# Mutating a minibinder against Cas2

A tryptophan near the very start of the Cas2 chain sits on a beta strand, offering a broad aromatic face to a binder. Cas2 is a bacterial CRISPR-associated endoribonuclease, and the binder here is a helical miniprotein of 86 residues.

Target sequence: MWIVVMFDLPTDTKAARRAYTYFRKKLLQDGFTMMQYSVYIRHCASEENAEVHFGRVERFVPDDGEVRIISITDKQFERMRVYWGKRRKPPEHPPAQLELF

Starting binder: SEEEEARRQRRRIARALREVRRELEREGKGSPEVLGIVRTFLFVPEKLGRGLEELIAQARENEEYVRDPSQREAYRRIAEALERLR

Structure prediction before any mutation:
């Protein structure tokens, strides 16, 4: 099964940005990978294992903002539908691309 | 065109990551969680338009922070495989 963490955290003050960075770091330490900005995913072998990670995420949620978490099956994950916006973006900004090659 | 080059790059990335998956499986290191990391990187590039260097940076950051050694190794192998595509 997969855990999906979705968050909307303020970044308008230095303290808010520190809390954002801390929460993100805790997710990475717990084996989450960024799927897209503010959406992190992790595979768990069982419902029991997933409950451990739900508890950990709950403990490091910042004071301000919203965090939503859900589990989905492997079949649901594989069936994820993704649509590109009408204005397709290049993978990276041109200056960053020049540095990469 | 830029679009054709981006699609070609994404195919090269996907091929490299499928090889990482096969290597982990052959070595008996393919736990569901480890293979889940590889599956994440297979979905993200094709679905979200991320480029090679962004994926490398993401894999190296995950490697730096993740506590589990088996997961850290998976991120390391992903980063190394992608770095070879430079």
């Amino acid at each position: 099964m997969w855990i999906v963490v979705m968050f909307d955290l303020p970044t308008d003050t230095k303290a808010a940005r520190r809390a954002y960075t801390y929460f993100r770091k805790k997710l990475l330490q717990d084996g989450f990978t960024m799927m897209q900005y503010s959406v992190y995913i992790r595979h768990c072998a069982s419902e029991e294992n997933a409950e451990v990670h739900f508890g950990r995420v709950e403990r490091f949620v910042p004071d301000d903002g919203e965090v939503r978490i859900i589990s989905i099956t492997d079949k649901q994950f594989e069936r994820m539908r993704v649509y590109w916006g009408k204005r397709r973006k290049p993978p990276e900004h041109p200056p960053a691309q020049l540095e990469l090659f | 065109s830029e679009e054709e080059e981006a699609r070609r790059q994404r195919r090269r990335i996907a091929r490299a990551l499928r090889e990482v998956r096969r290597e982990l499986e052959r070595e008996g290191k393919g736990s569901p969680e480890v293979l889940g990391i590889v599956r994440t990187f297979l979905f993200v590039p094709e679905k979200l338009g991320r480029g090679l260097e962004e994926l490398i940076a993401q894999a190296r950051e995950n490697e730096e922070y993740v506590r589990d050694p088996s997961q850290r190794e998976a991120y390391r192998r992903i980063a190394e495989a992608l770095e070879r595509l430079r």

Every structure and binding effect below is computed with a model rather than measured. Each candidate adds mutations to the running best, which at first is the starting binder.

1. The first candidate carries L48→M and R50→F, and is predicted to underperform the running best. On helix 2, methionine rests against target M35 and Q36 just as leucine does. In the following loop, arginine hydrogen-bonds to the backbone of target M34 and M35, whereas phenylalanine can only lean on them. Losing those bonds may outweigh the contacts gained elsewhere.

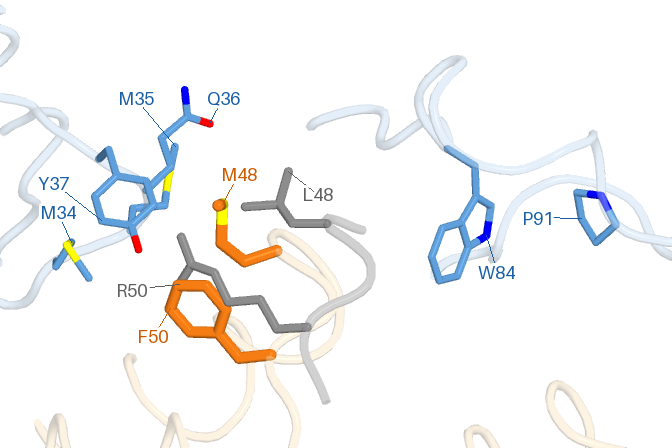
R50→F and L48→M near target M34, M35 and Q36, with old side chains gray, new ones orange and target residues blue. Throughout, dashed lines are the polar contacts of just the one model drawn; some don't hold up in repeat predictions, and the text doesn't count them.

2. Predicted affinity following F43→H and V66→L turns out far lower. Binder F43, on helix 2, lies against target F77, while loop residue V66 only grazes target L28, Q29 and G31. The candidate cannot be placed reliably, so its contacts are unknown. A smaller, more polar ring may suit the target's F77 poorly, though either mutation could be responsible.

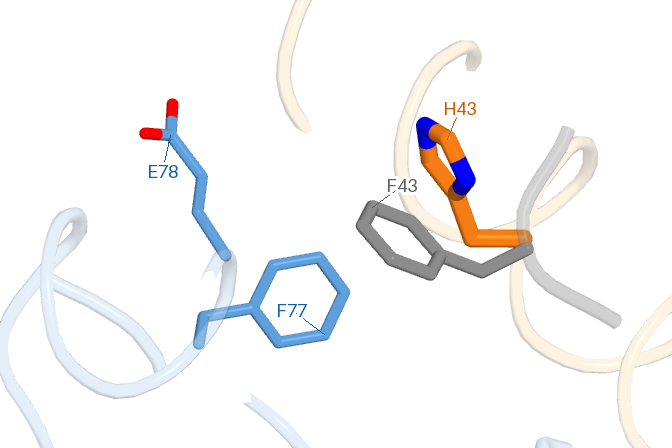
F43→H, overlaid on the earlier design's pose, beside target F77 and E78.

3. Following E33→D and V44→L, both on helix 2, the target is expected to be bound far better. Glutamate only skims target R42 and its neighbors, but the shorter aspartate forms a salt bridge with that arginine. Leucine gives up valine's packing against target M35 and just brushes T33 and M34. Elsewhere, binder P32 gains contact with target A45, binder F43 with target I41, and binder K47 with the backbone of target M80. The helix seems to seat better, and both mutations enter the running best.

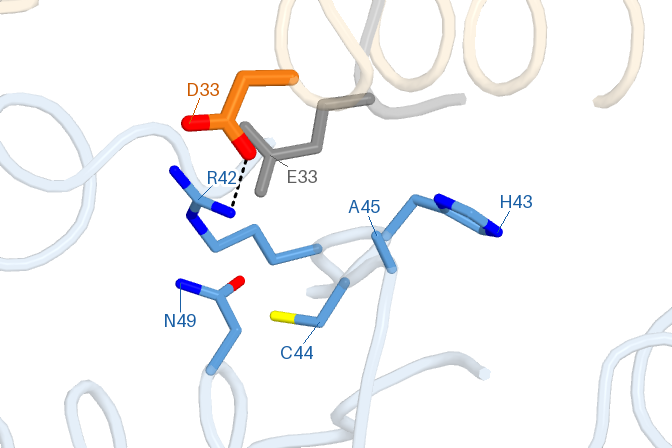
E33→D among target R42, H43, A45 and N49.

4. With R67→D and Y75→R, the binder is predicted to fall far short of the running best. Loop residue R67 packs against target Q29 and hydrogen-bonds to it. Aspartate removes a positive charge near target K26, yet holds no lasting contact. On helix 4, the new arginine replaces a light touch with a hydrogen bond to the backbone of target L28. The binder shifts, and its R39 loses contacts with target W2 and H43, which may add to the cost.

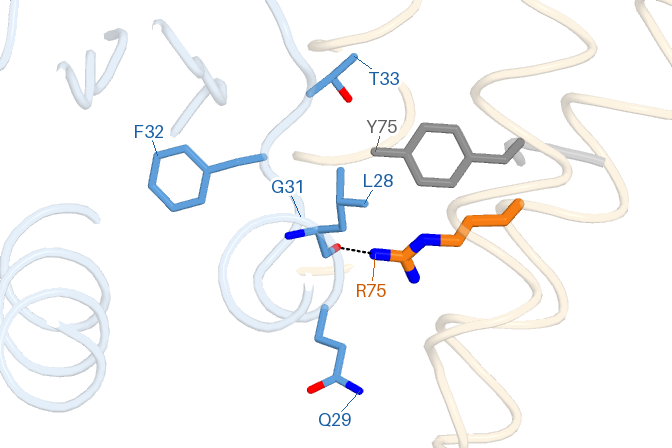
Y75→R near target L28, G31, F32 and T33.

5. Computed affinity after G36→M and E61→Y comes out far lower. Binder G36, on helix 2, lies close to target W2 and H43, where methionine may not fit. Binder E61, on helix 3, touches target L28 and makes a salt bridge with R24 that tyrosine cannot replace. No dependable pose emerges to distinguish these explanations.

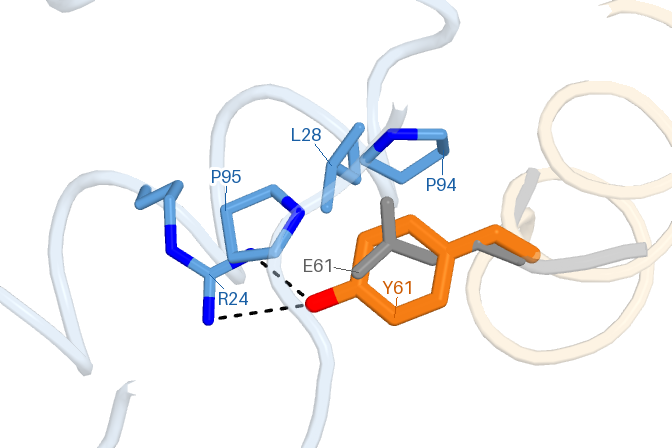
E61→Y beside target R24 and L28.

6. After R50→M and Y65→W, Cas2 is expected to be bound worse than by the running best. Methionine loses the hydrogen bond to the backbone of target M35, while tryptophan on helix 3 preserves tyrosine's packing against target K25 and L28. Contacts with target I41 and H93 also disappear. The missing arginine is again a plausible cause.

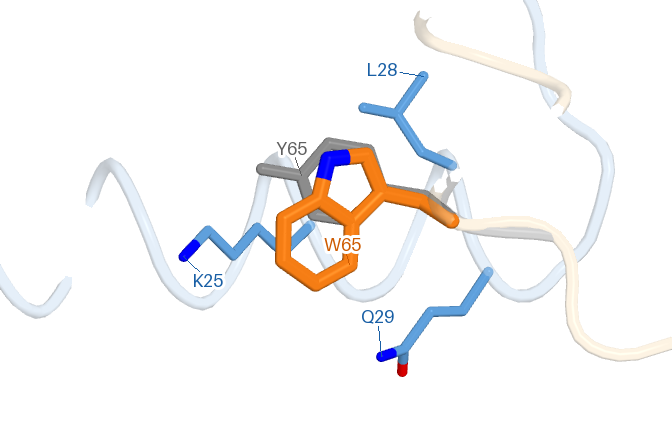
Y65→W alongside target K25, L28 and Q29.

7. This candidate carries T40→V and Y65→M, and trails the running best in predicted binding. Valine on helix 2 keeps threonine's contacts with target W2, T33 and I41, though it lacks the hydroxyl. Methionine retains target L28 but loses K25, suggesting that a flexible chain covers this target helix less well than a ring.

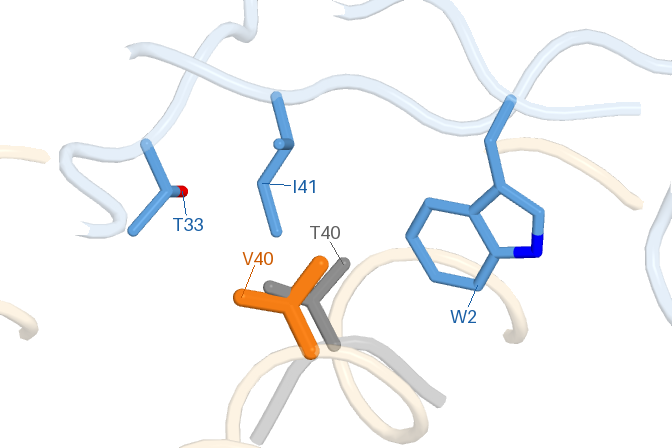
T40→V against target W2, T33 and I41.

8. Modelled affinity following F43→V and G49→L is far lower. In the running best, F43 fills a hydrophobic patch formed by target M35, I41, F77 and M80. Valine reaches only F77. Leucine in the binder's loop packs against target W84, which glycine hardly reaches, but that apparently cannot compensate, and replacing a flexible glycine may carry its own cost.

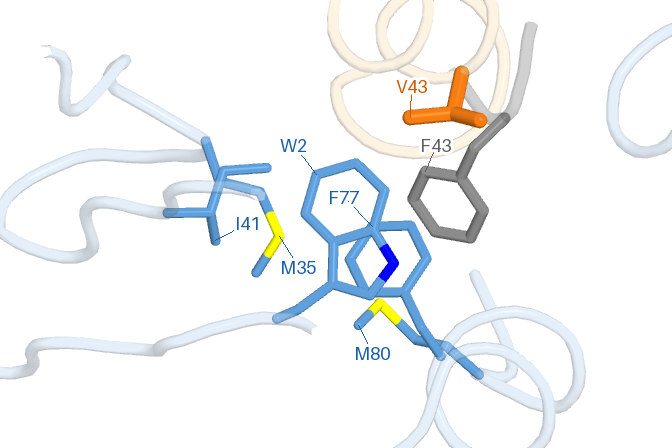
F43→V amid target M35, I41, F77 and M80.

9. Following P32→I and F43→Y, the target is predicted to be bound far worse. Isoleucine on helix 2 meets target A45 as proline does. Tyrosine keeps target F77, adds W2 and hydrogen-bonds to E78, but leaves M35, I41 and M80. Binder K47 also loses its bond to target M80. The added hydroxyl may draw the ring out of the hydrophobic patch.

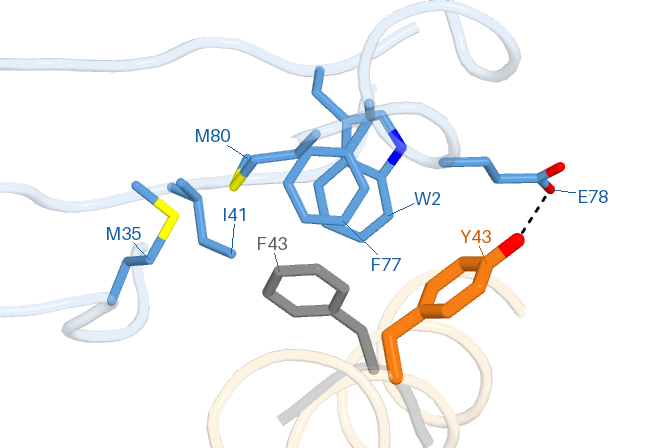
F43→Y with target W2, F77, E78 and M80.

10. Carrying Q58→R and R67→N, the binder roughly matches the running best in predicted binding. On helix 3, arginine turns a faint contact into packing and a hydrogen bond with the backbone of target M34. Asparagine keeps the packing and backbone-to-backbone bond with target Q29, dropping the other hydrogen bond along with the charge near K26. Gains and losses may cancel, and neither mutation is kept.

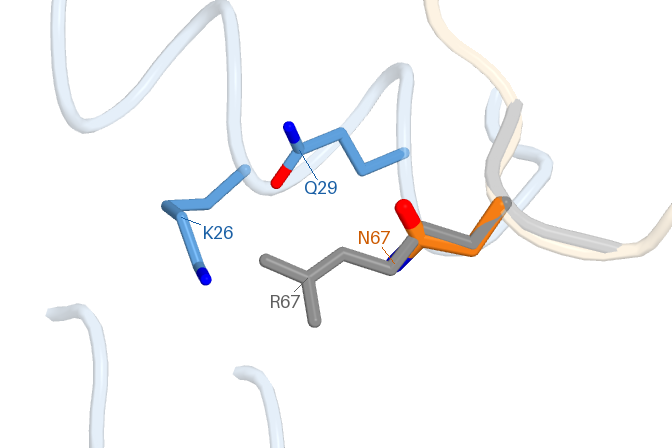
R67→N beside target K26 and Q29.

11. Predicted affinity with N62→L and R67→H turns out far lower. Binder N62, on helix 3, hydrogen-bonds to target T33, which a leucine side chain cannot do. Histidine might also disturb the loop's hold on target Q29. The placement is too uncertain to show either effect, although the previous candidate suggests that arginine itself is replaceable at binder position 67.

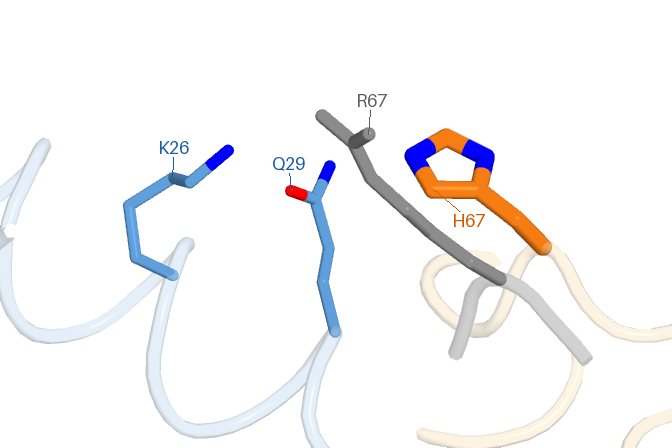
R67→H near target K26 and Q29.

12. After R39→F and R50→E, Cas2 is expected to be held far more weakly. Binder R39, on helix 2, forms salt bridges with target D74 and E78, hydrogen-bonds to H43 and lies against W2 and H43. Phenylalanine retains only W2, and glutamate loses the bond to the backbone of target M35. The pose moves and binder F43 leaves most of its patch, suggesting that these arginines help position the binder.

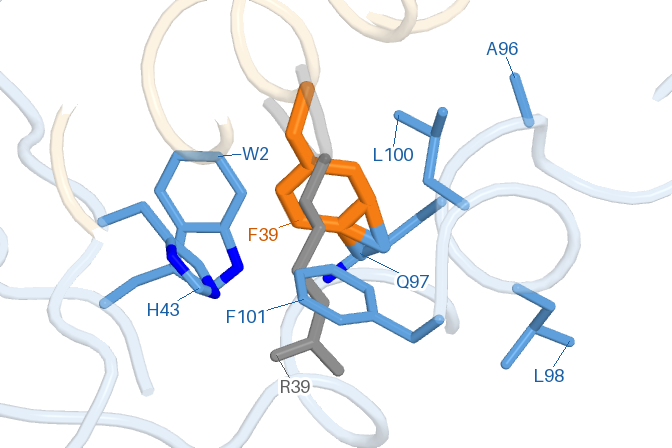
R39→F near target W2 and H43.

13. The candidate with L48→F and G49→L is predicted to underperform the running best. Phenylalanine extends leucine's contact with target M35 to F77 and M80, and the new leucine meets target W84. Meanwhile, binder F43 trades target M35, I41 and M80 for W2 and E78. The two binder rings may be competing for one patch, though the lost glycine could also matter.

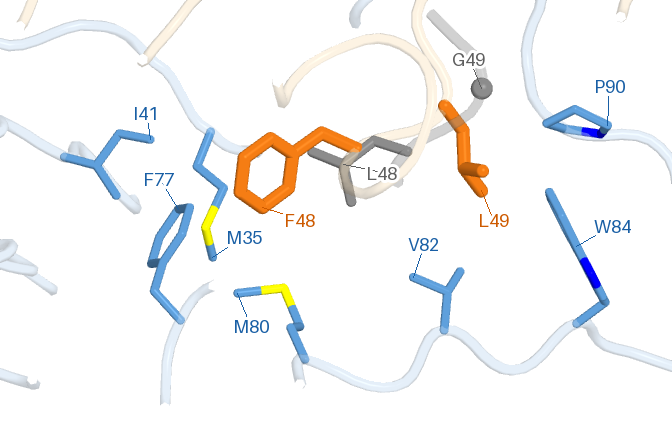
L48→F and G49→L by target M35, F77, M80 and W84.

14. Computed affinity following F43→V and N62→L is far lower. Valine has much less surface than phenylalanine to offer the hydrophobic patch, and leucine cannot reproduce asparagine's hydrogen bond to target T33. Both mutations appear in earlier losing candidates, but without a trustworthy pose their effects here remain an inference.

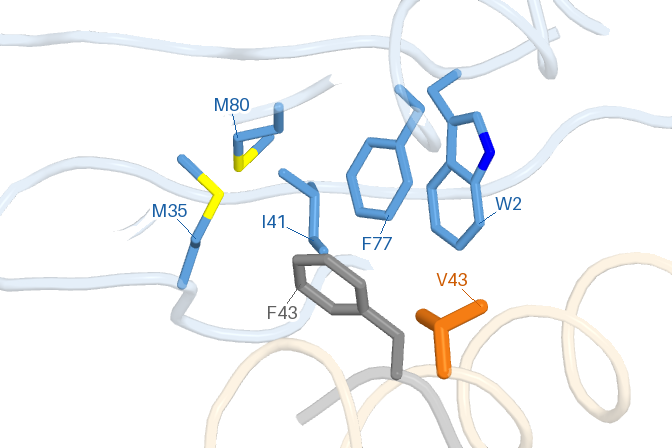
F43→V near target W2, M35, I41, F77 and M80.

15. Following F41→D and L44→E, the target is predicted to be bound far worse than by the running best. Both original helix 2 residues make only glancing contact around target T33, and the candidate has no reliable placement, so contacts do not explain the drop. Swapping hydrophobic side chains for acids might disrupt the binder's own packing.

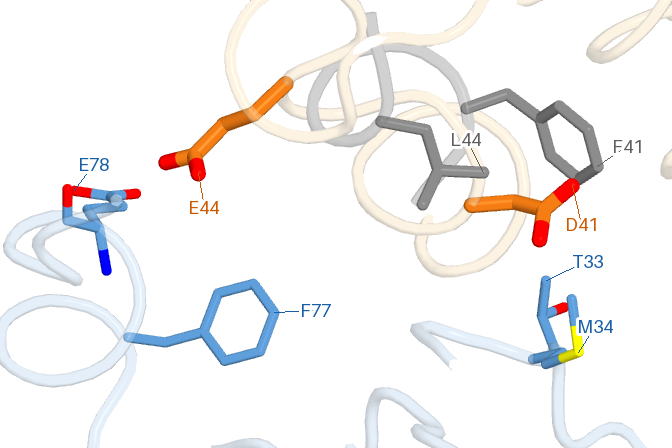
L44→E and F41→D, overlaid on the earlier design's pose, with target T33, M34, F77 and E78.

16. With R39→L and E54→A, the binder falls far behind the running best in predicted binding. Leucine touches only target H43, giving up arginine's salt bridges, hydrogen bond and contact with W2. Alanine on helix 3 loses glutamate's packing against target E92 and H93. As in candidate 12, the pose shifts and binder F43 loses most of its patch, consistent with an anchoring role for binder R39.

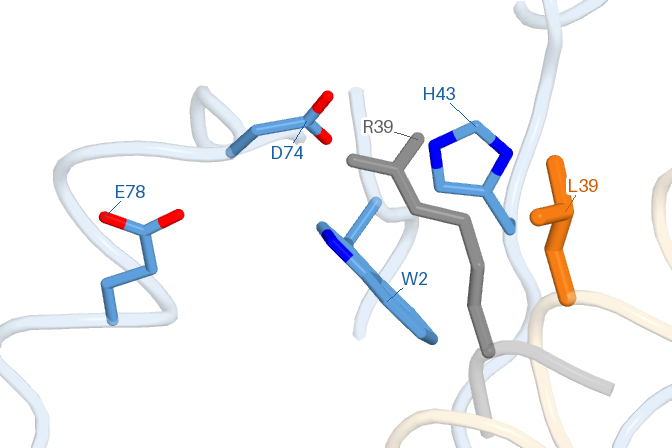
R39→L among target W2, H43, D74 and E78.

17. Predicted affinity following I37→A and Q71→M turns out higher. Position 37, on the binder's helix 2, has no persistent target contact before or after. On helix 4, glutamine only grazes target G31 and R42, whereas methionine settles against G31, plausibly because glycine leaves its backbone open to a flexible nonpolar chain. Binder N62 also gains packing against target T33. Neither mutation can be credited alone, and both are kept.

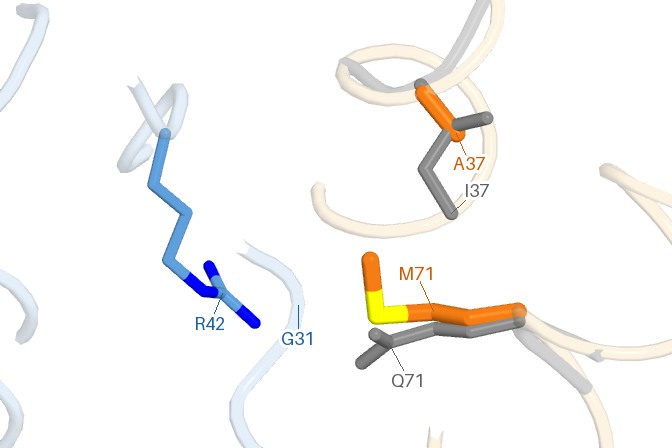
Q71→M and I37→A with target G31 and R42.

The overall best is candidate 17, which carries E33→D, I37→A, V44→L and Q71→M. It is predicted to bind far better than the starting design, and its interface is modelled with confidence.

Final binder: SEEEEARRQRRRIARALREVRRELEREGKGSPDVLGAVRTFLFLPEKLGRGLEELIAQARENEEYVRDPSMREAYRRIAEALERLR

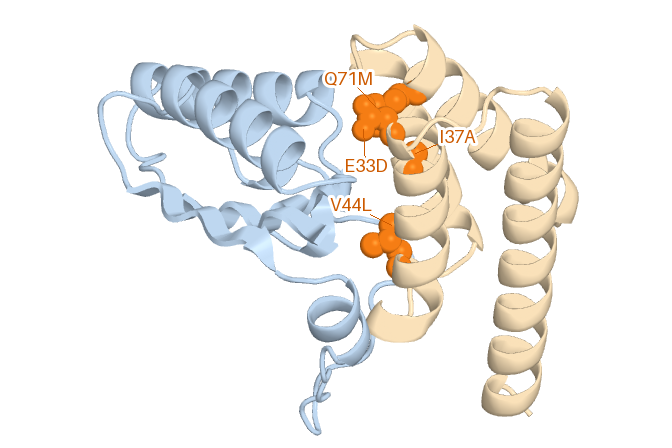
The final complex, with the target pale blue, the binder pale orange and side chains that differ from the start as orange spheres.

So what does Cas2 want from a binder? Because the mutations come in pairs, preferences at single positions are inferred. On helix 2, the predictions favor an arginine at 39 that lies against target W2 and pairs with D74 and E78, and a phenylalanine at 43 that covers target M35, I41, F77 and M80. They also favor a short acid at binder position 33, facing target R42, and hydrophobic residues at binder positions 41 and 44.

Beyond that helix, they favor binder R50 bonding to the backbone of target M34 and M35, binder E61 pairing with target R24, and binder N62 bonding to target T33. A tyrosine at 65 covers target K25 and L28, while binder position 67 does best when it keeps its backbone bond to target Q29. Methionine at 71, against target G31, is favored together with alanine at 37.

The predictions disfavor replacing the binder's polar anchors with nonpolar side chains, making position 43 smaller or more polar, and adding bulk at 48 and 49. New contacts do not appear to pay when they come at the expense of binder F43's place in the hydrophobic patch.